Designing a minibinder for an Actinomycetes sensory transduction regulator

The target is a sensory transduction regulator from Actinomycetes.

Target sequence: MNASGEALEAARKALELFHDVSVDDDGALSFRHGDVPCAVQGMELAEGLTVLSLTVVVAWDLPGDVAVWVAERAGQGLFGTLGVIASERGTDVMLRYAFPADGLKPEPLSTLLMLVVSTASQVRGELLSRFS

Starting binder sequence: SKRLTKEEALALMIAELDRAFVRLVRAGEGTEESIREAFREIADYFVERAPDDREVLEKRAEAELEYYLGLAEALAQ

This is the structural model for those sequences.
Amino acid sequence: MNASGEALEAARKALELFHDVSVDDDGALSFRHGDVPCAVQGMELAEGLTVLSLTVVVAWDLPGDVAVWVAERAGQGLFGTLGVIASERGTDVMLRYAFPADGLKPEPLSTLLMLVVSTASQVRGELLSRFS
Amino acid sequence: SKRLTKEEALALMIAELDRAFVRLVRAGEGTEESIREAFREIADYFVERAPDDREVLEKRAEAELEYYLGLAEALAQ
């Protein structure tokens, strides 16, 4: 198992304490935190630099003016970058966070993953309160 | 193949597009043609699993493609 596979397995073990985690054909992890679908992928950016990337679709099919809120909100917080994409059905909001995984012990890894998904839940609550 | 919700497909697709870009650049294969082909294949994979959501999946994959093609050009300098 290579370094990205080892990092993904560590993340899977941490996430399975509180989530029902699926492993996709490419090794990516998929789970829901509440209603929020999340994916974790491992990648080697350079030799000796393994990164875990967490991608979350926080809310979807929102009114287009959500993009202004997201732009203002994206300058706040430590645990993820917000973005939007518009389509015919509305605007989707996502949170992305990537971090080096080399040398992270299980407890700090679990803490970091949970901080990101908790941030996503907080943003979702704010979005649904304001735009639904 | 297992059907996905739009939201599941989006999260997984974006994660795989990121990984594919890194893999191609590290292999010395970060050309426009290689990145476009890989991103098309990944988008088609997820469209097959969430076929009612083709438009949003393809739109997001195109947005990621535009971003990564710009980055690939910058890295080639």

Nothing here is measured in a laboratory: all structures and effects on binding are a model's predictions.

1. With the starting binder as the baseline, what does L10->F do in its first helix? The replacement is expected to hurt. L10 only grazes the target's V57 and D92, and with phenylalanine there the model finds no reliable placement for the binder. The rigid ring may not fit, since a light contact need not mean spare room.

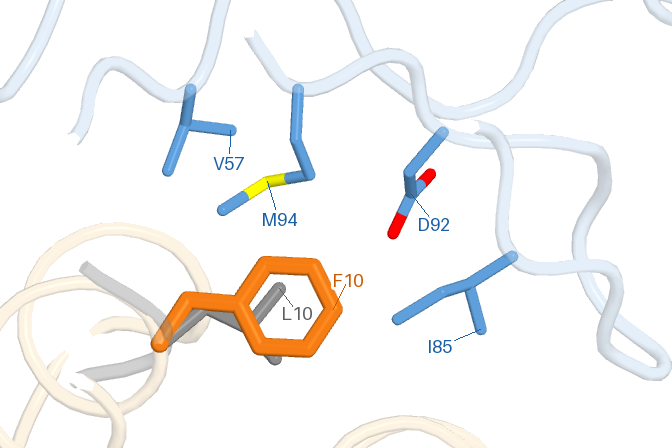
L10->F near target V57, I85, D92 and M94, with the old side chain in gray, the new one in orange and target residues in blue. In every panel, a dashed line is a polar contact in that particular model; only those that persist from model to model count as bonds in the text.

2. How does R60->L, in the third helix, fare? It is expected to hurt this baseline. The binder's R60 rests on target I85 and M94, close to the like charge of target R96. Leucine would remove that repulsion, but the mutant's bound position is too uncertain for contacts to explain the result.

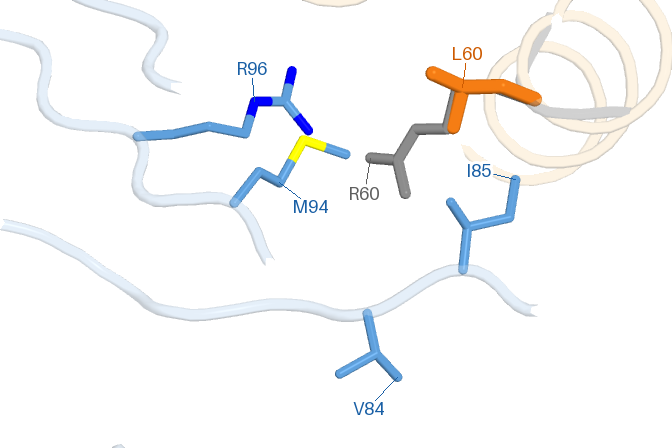
R60->L laid onto the baseline's pose, beside target V84, I85, M94 and R96.

3. What comes of A15->V in the first helix? This is expected to help greatly, and the mutant becomes the baseline. Alanine hardly reaches target A39, Q41 and T55, whereas valine sits against A39 and Q41, probably filling a gap over the target's strands. Elsewhere, binder D18 gains a hydrogen bond to target S53, binder R19 meets target M43, and binder K6 is no longer near the like charge of target R89.

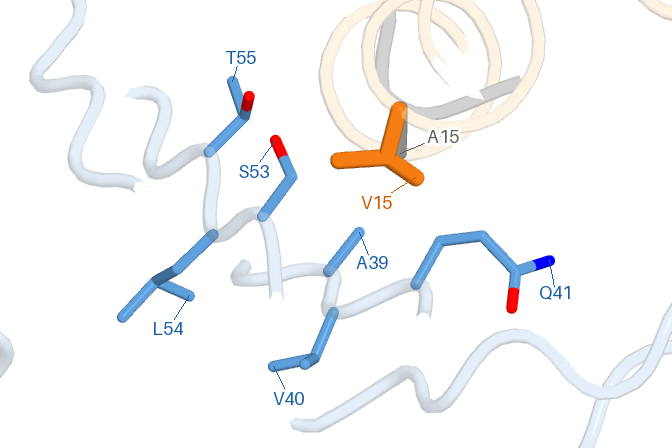
A15->V among target A39, Q41, S53 and T55.

4. Does K6->I, near the start of the first helix, make a difference? It is expected to hurt badly. The binder's K6 forms salt bridges with target D61 and D92, which isoleucine cannot do, and the mutant has no trustworthy bound structure. The lysine's charge probably anchors this end of the helix.

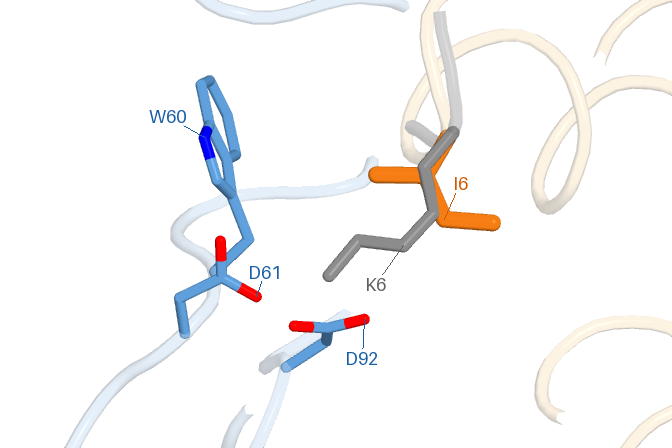
K6->I laid onto the baseline's pose, beside target W60, D61 and D92.

5. What if V15->S puts a hydroxyl in the middle of that helix? The change is expected to hurt, so valine stays. Serine still touches target Q41 and adds a hydrogen bond to target T55, but it gives up the packing on A39. Binder D18 also loses its bond to target S53. Nonpolar bulk seems to be worth more here than a new polar contact.

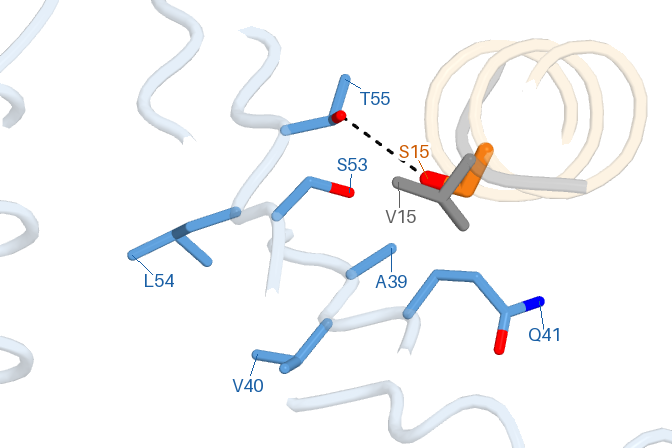
V15->S with target A39, Q41, S53 and T55.

6. D18->E lengthens an acidic side chain in the first helix by one carbon; does that matter? It is expected to help, and E18 joins the baseline. Either residue lies against target M43, hydrogen-bonds to S53 and pairs with R96, so these contacts do not explain the gain. Small shifts occur elsewhere: binder A11 settles against target T55, and the backbone of binder D52 loses a hydrogen bond to target R89.

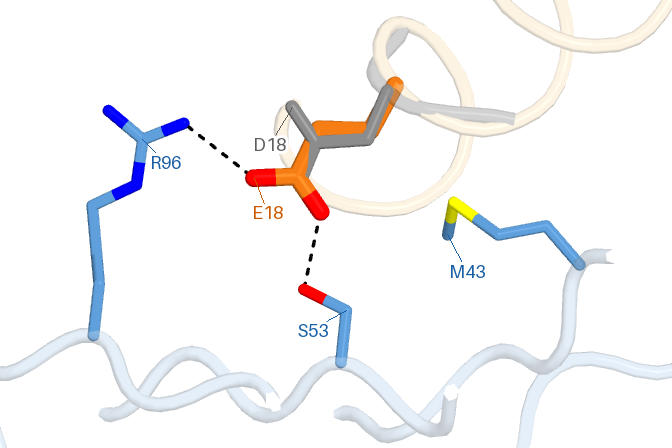
D18->E next to target M43, S53 and R96.

7. What happens with E16->R/R19->K, about a turn apart in the first helix? Together they are expected to help, and both are carried forward. Binder E16 hydrogen-bonds to target Q41 but holds a negative charge near target D24 and D26; R16 instead forms salt bridges with D24, D25 and D26. Binder K19 keeps the old arginine's contact with Q41 and engages D26 through both its charge and its backbone. Matching this acidic patch is the likely benefit, though this mutant alone cannot divide the credit.

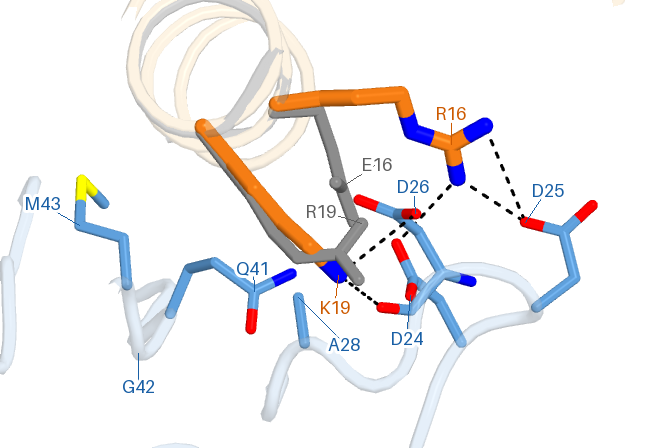
E16->R/R19->K facing target D24, D25, D26 and Q41.

8. How about D53->E, in the loop before the binder's third helix? Little change is expected, and the baseline keeps D53. Both acids form a salt bridge with target R89, so the extra reach appears to add nothing.

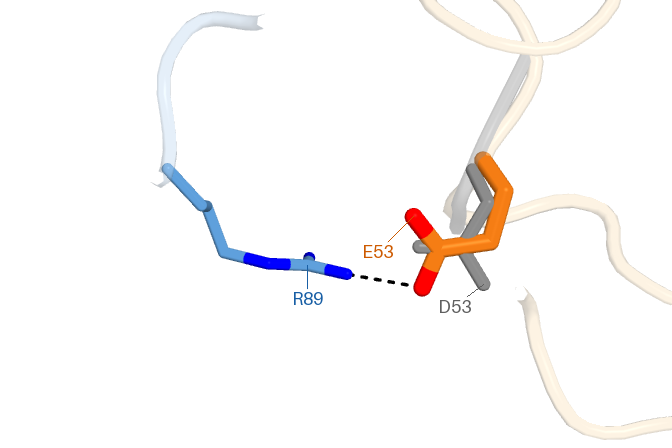
D53->E beside target R89.

9. What is the effect of E7->I/A11->R in the first helix? The pair is expected to hurt severely. Like the glutamate, binder I7 lies on target P37, V57 and W60. Where A11 only skims the target's strands, R11 pairs with target D24, hydrogen-bonds to S30 and presses on A39. Meanwhile binder L12 loses its hold on S30 and A39, and binder E8 its salt bridge to target R32. Arginine may be displacing its neighbors, but either replacement could contribute.

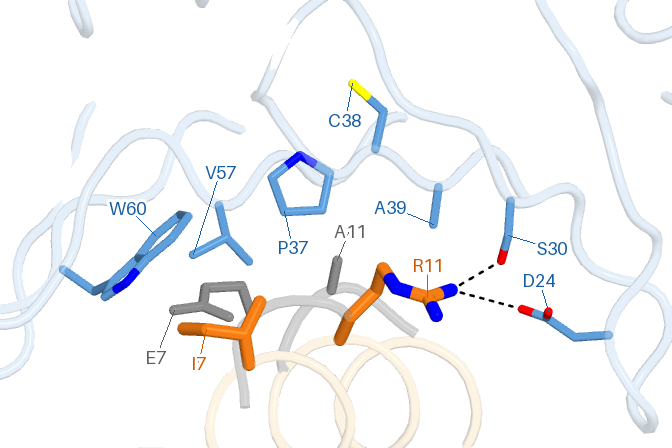
E7->I/A11->R with target D24, S30, P37, A39, V57 and W60.

10. Does L12->Y, in the same helix, shift the prediction? Yes, it is expected to hurt. Tyrosine covers target S30 and A39 as leucine does, but the network at the acidic patch thins: binder R16 and Y45 lose their polar links to target D25, and binder K19 its salt bridge to target D26. The larger ring may nudge the binder away from that loop.

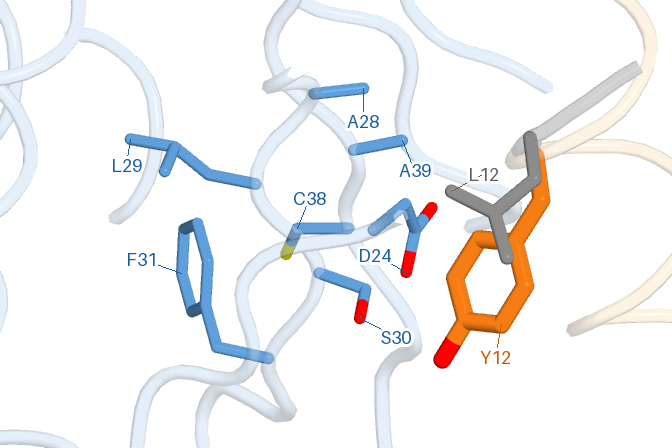
L12->Y near target D24, A28, S30 and A39.

11. What follows from E18->S? Predicted binding stays about level, and E18 remains in the baseline. Serine keeps the contact with target M43 but loses the hydrogen bond to S53 and the salt bridge to R96. Those polar links are apparently dispensable, and the contacts leave glutamate's advantage over aspartate unexplained.

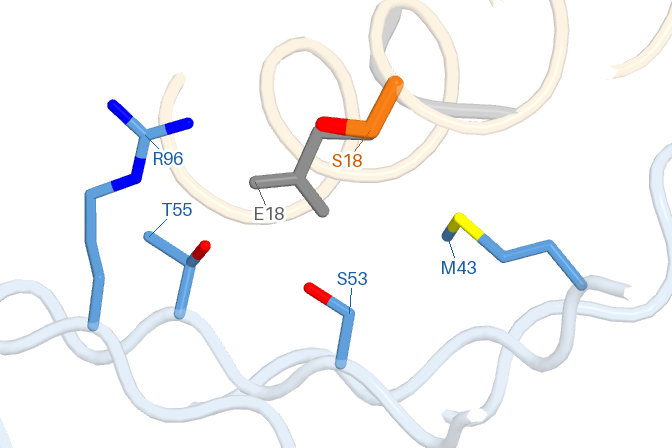
E18->S beside target M43, S53, T55 and R96.

12. How does E7->I behave on its own? It is expected to hurt, though less than when paired with A11->R, which suggests that the arginine adds its own cost. Glutamate and isoleucine both touch target P37, V57 and W60, so the contacts offer no clear cause. The site may prefer a polar side chain, or one that does not branch near the backbone.

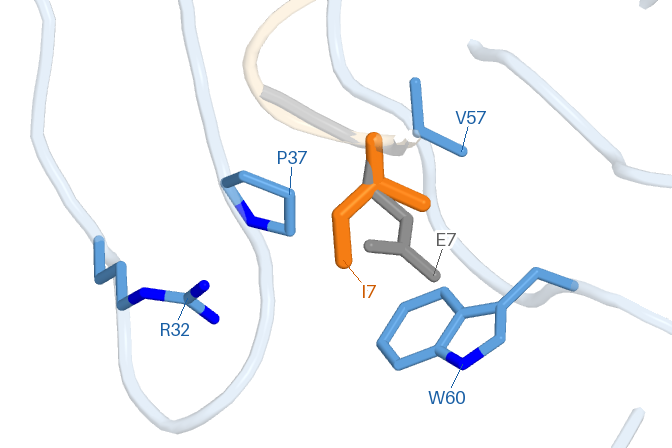
E7->I with target R32, P37, V57 and W60.

13. And what of E7->Q? This mutant is expected to bind about as well as the baseline, which retains E7. Glutamine has nearly the same shape and meets the same target residues, P37, V57 and W60. Shape and polarity therefore seem to count for more here than negative charge.

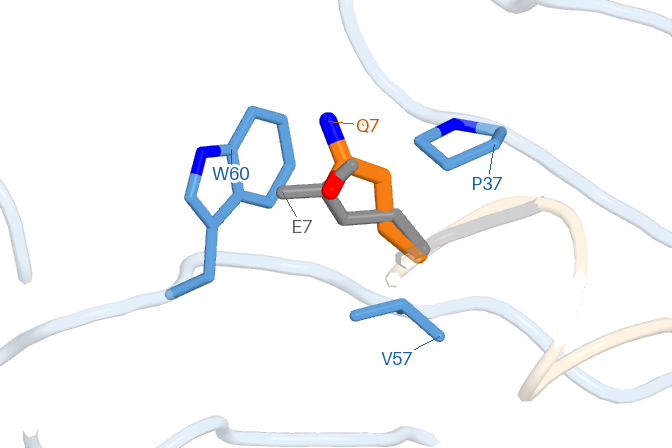
E7->Q against target P37, V57 and W60.

14. Where does A11->Q lead? The replacement is expected to hurt. Glutamine reaches much farther than alanine, lying against target P37, C38, T55, V56 and V57 and hydrogen-bonding to the backbone of C38 and V57. However, binder E8, L12 and V15 lose contacts with target R32, S30 and A39, respectively. As with arginine, a long side chain here seems to make its own contacts at its neighbors' expense.

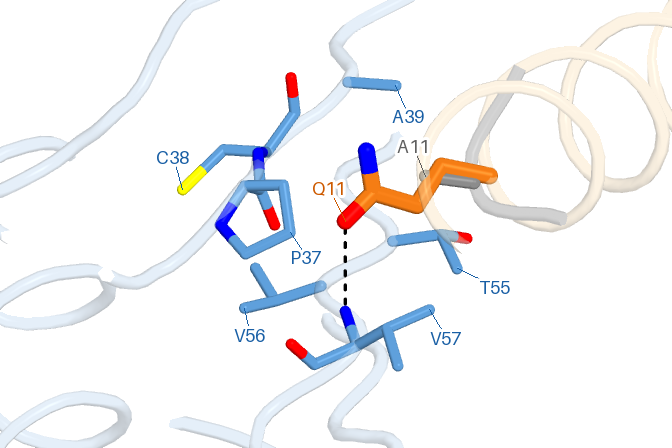
A11->Q among target P37, C38, T55, V56 and V57.

15. What does K19->R, a return to the starting residue, do? It is expected neither to help nor to hurt, and K19 stays. Arginine keeps the packing on target D26 and Q41 and the salt bridge to D26, lacking only the backbone hydrogen bond. Because binder R16 is still present, this points to E16->R as the main source of the gain in mutant 7.

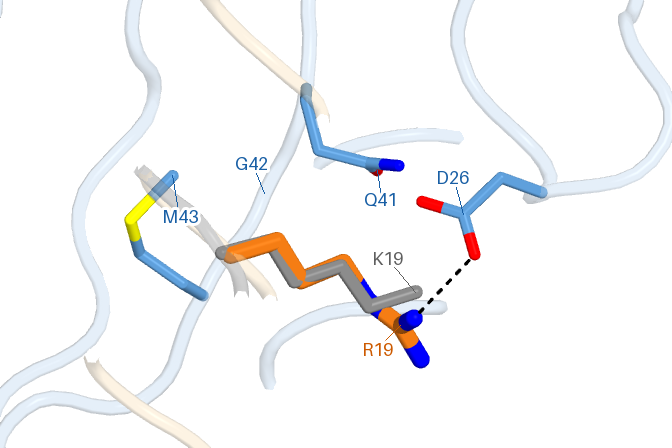
K19->R near target D26, Q41, G42 and M43.

16. How does K19->H compare with the baseline? No appreciable change is expected, so lysine is kept. Histidine trades the salt bridge with target D26 for a hydrogen bond and still rests on target Q41, while binder L12 gains contact with target D24. Several polar side chains appear to serve at this position.

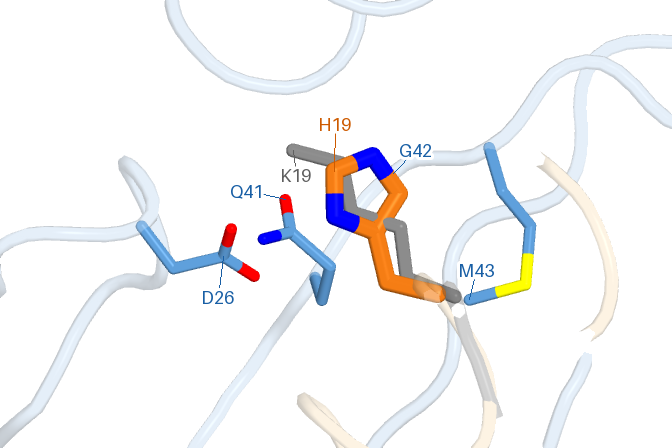
K19->H near target D26, Q41, G42 and M43.

17. What does R60->Y bring to the third helix? The expected effect is neutral, leaving the baseline as it is. Tyrosine preserves the packing on target I85 and M94 and removes the positive charge near target R96. Relieving that repulsion does not seem to be enough by itself.

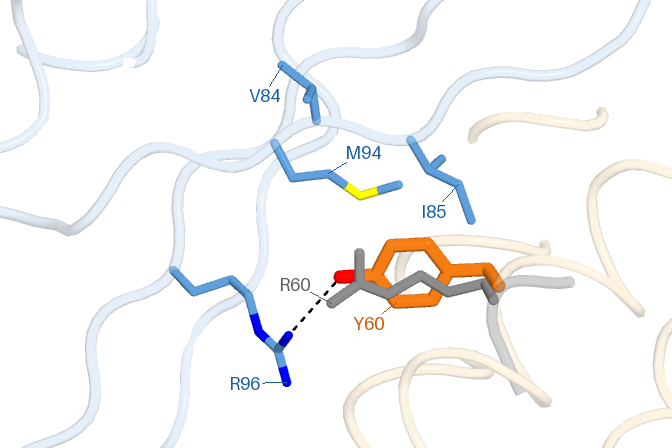
R60->Y beside target V84, I85, M94 and R96.

18. How does R60->L fare on the present baseline? Here it is expected to help, and it is adopted. Leucine removes the charge near target R96 and only brushes I85, giving up arginine's packing on I85 and M94. Binder L10 now meets target D92, and binder I14 meets R96, so a smaller neutral residue may let the first helix sit closer. The same replacement is expected to hurt in mutant 2, so its value apparently depends on the changes made to that helix in between.

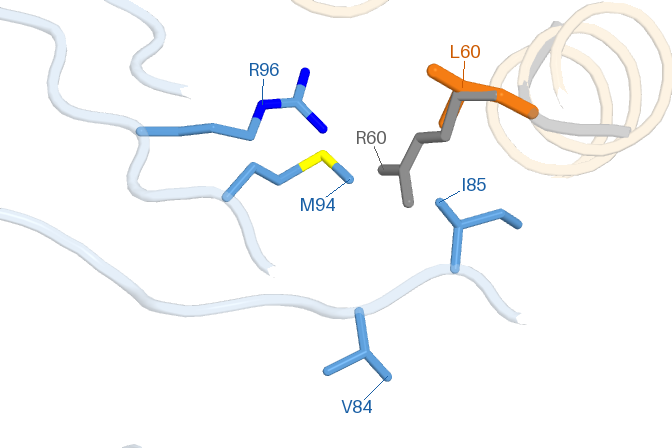
R60->L beside target V84, I85, M94 and R96.

The best design overall is mutant 18, which carries A15->V/E16->R/D18->E/R19->K/R60->L and is predicted to bind far better than the starting binder.

Final binder sequence: SKRLTKEEALALMIVRLEKAFVRLVRAGEGTEESIREAFREIADYFVERAPDDREVLEKLAEAELEYYLGLAEALAQ

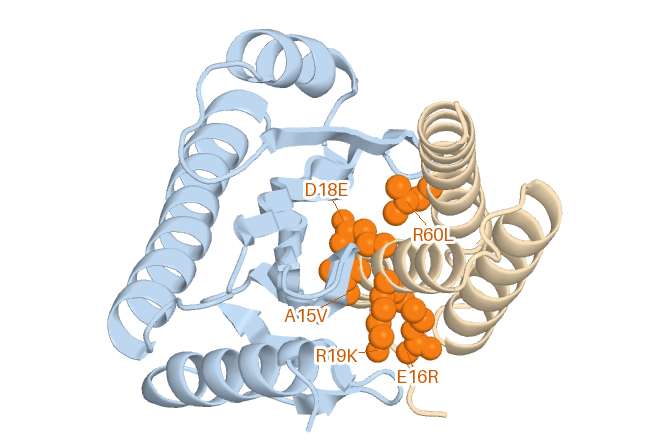
The whole final complex, with the target in pale blue, the binder in pale orange and side chains that differ from the start as orange spheres.

The predictions favor a binder whose first helix lies closely along the target's strands, with positive charges facing the acidic sites. That means lysine at binder position 6 for target D61 and D92, and arginine at 16 for the patch from target D24 to D26. Between them, size appears decisive: leucine is preferred at 10 and 12, a small alanine at 11, and valine at 15 against target A39 and Q41. Binder I14, V22, R26, Y45, V56, K59 and E64 also contribute modelled contacts, but their preferences are untested.

Other binder positions allow more choice: glutamate or glutamine at 7, glutamate or serine at 18, lysine, arginine or histidine at 19, and either acid at 53. Leucine at 60 is favored only with the revised first helix. The predictions argue against isoleucine at 6 or 7, aromatic rings at 10 or 12, long side chains at 11, alanine or serine at 15, and probably an acid at 16. Above all, they favor side chains that fit while leaving their neighbors' contacts intact.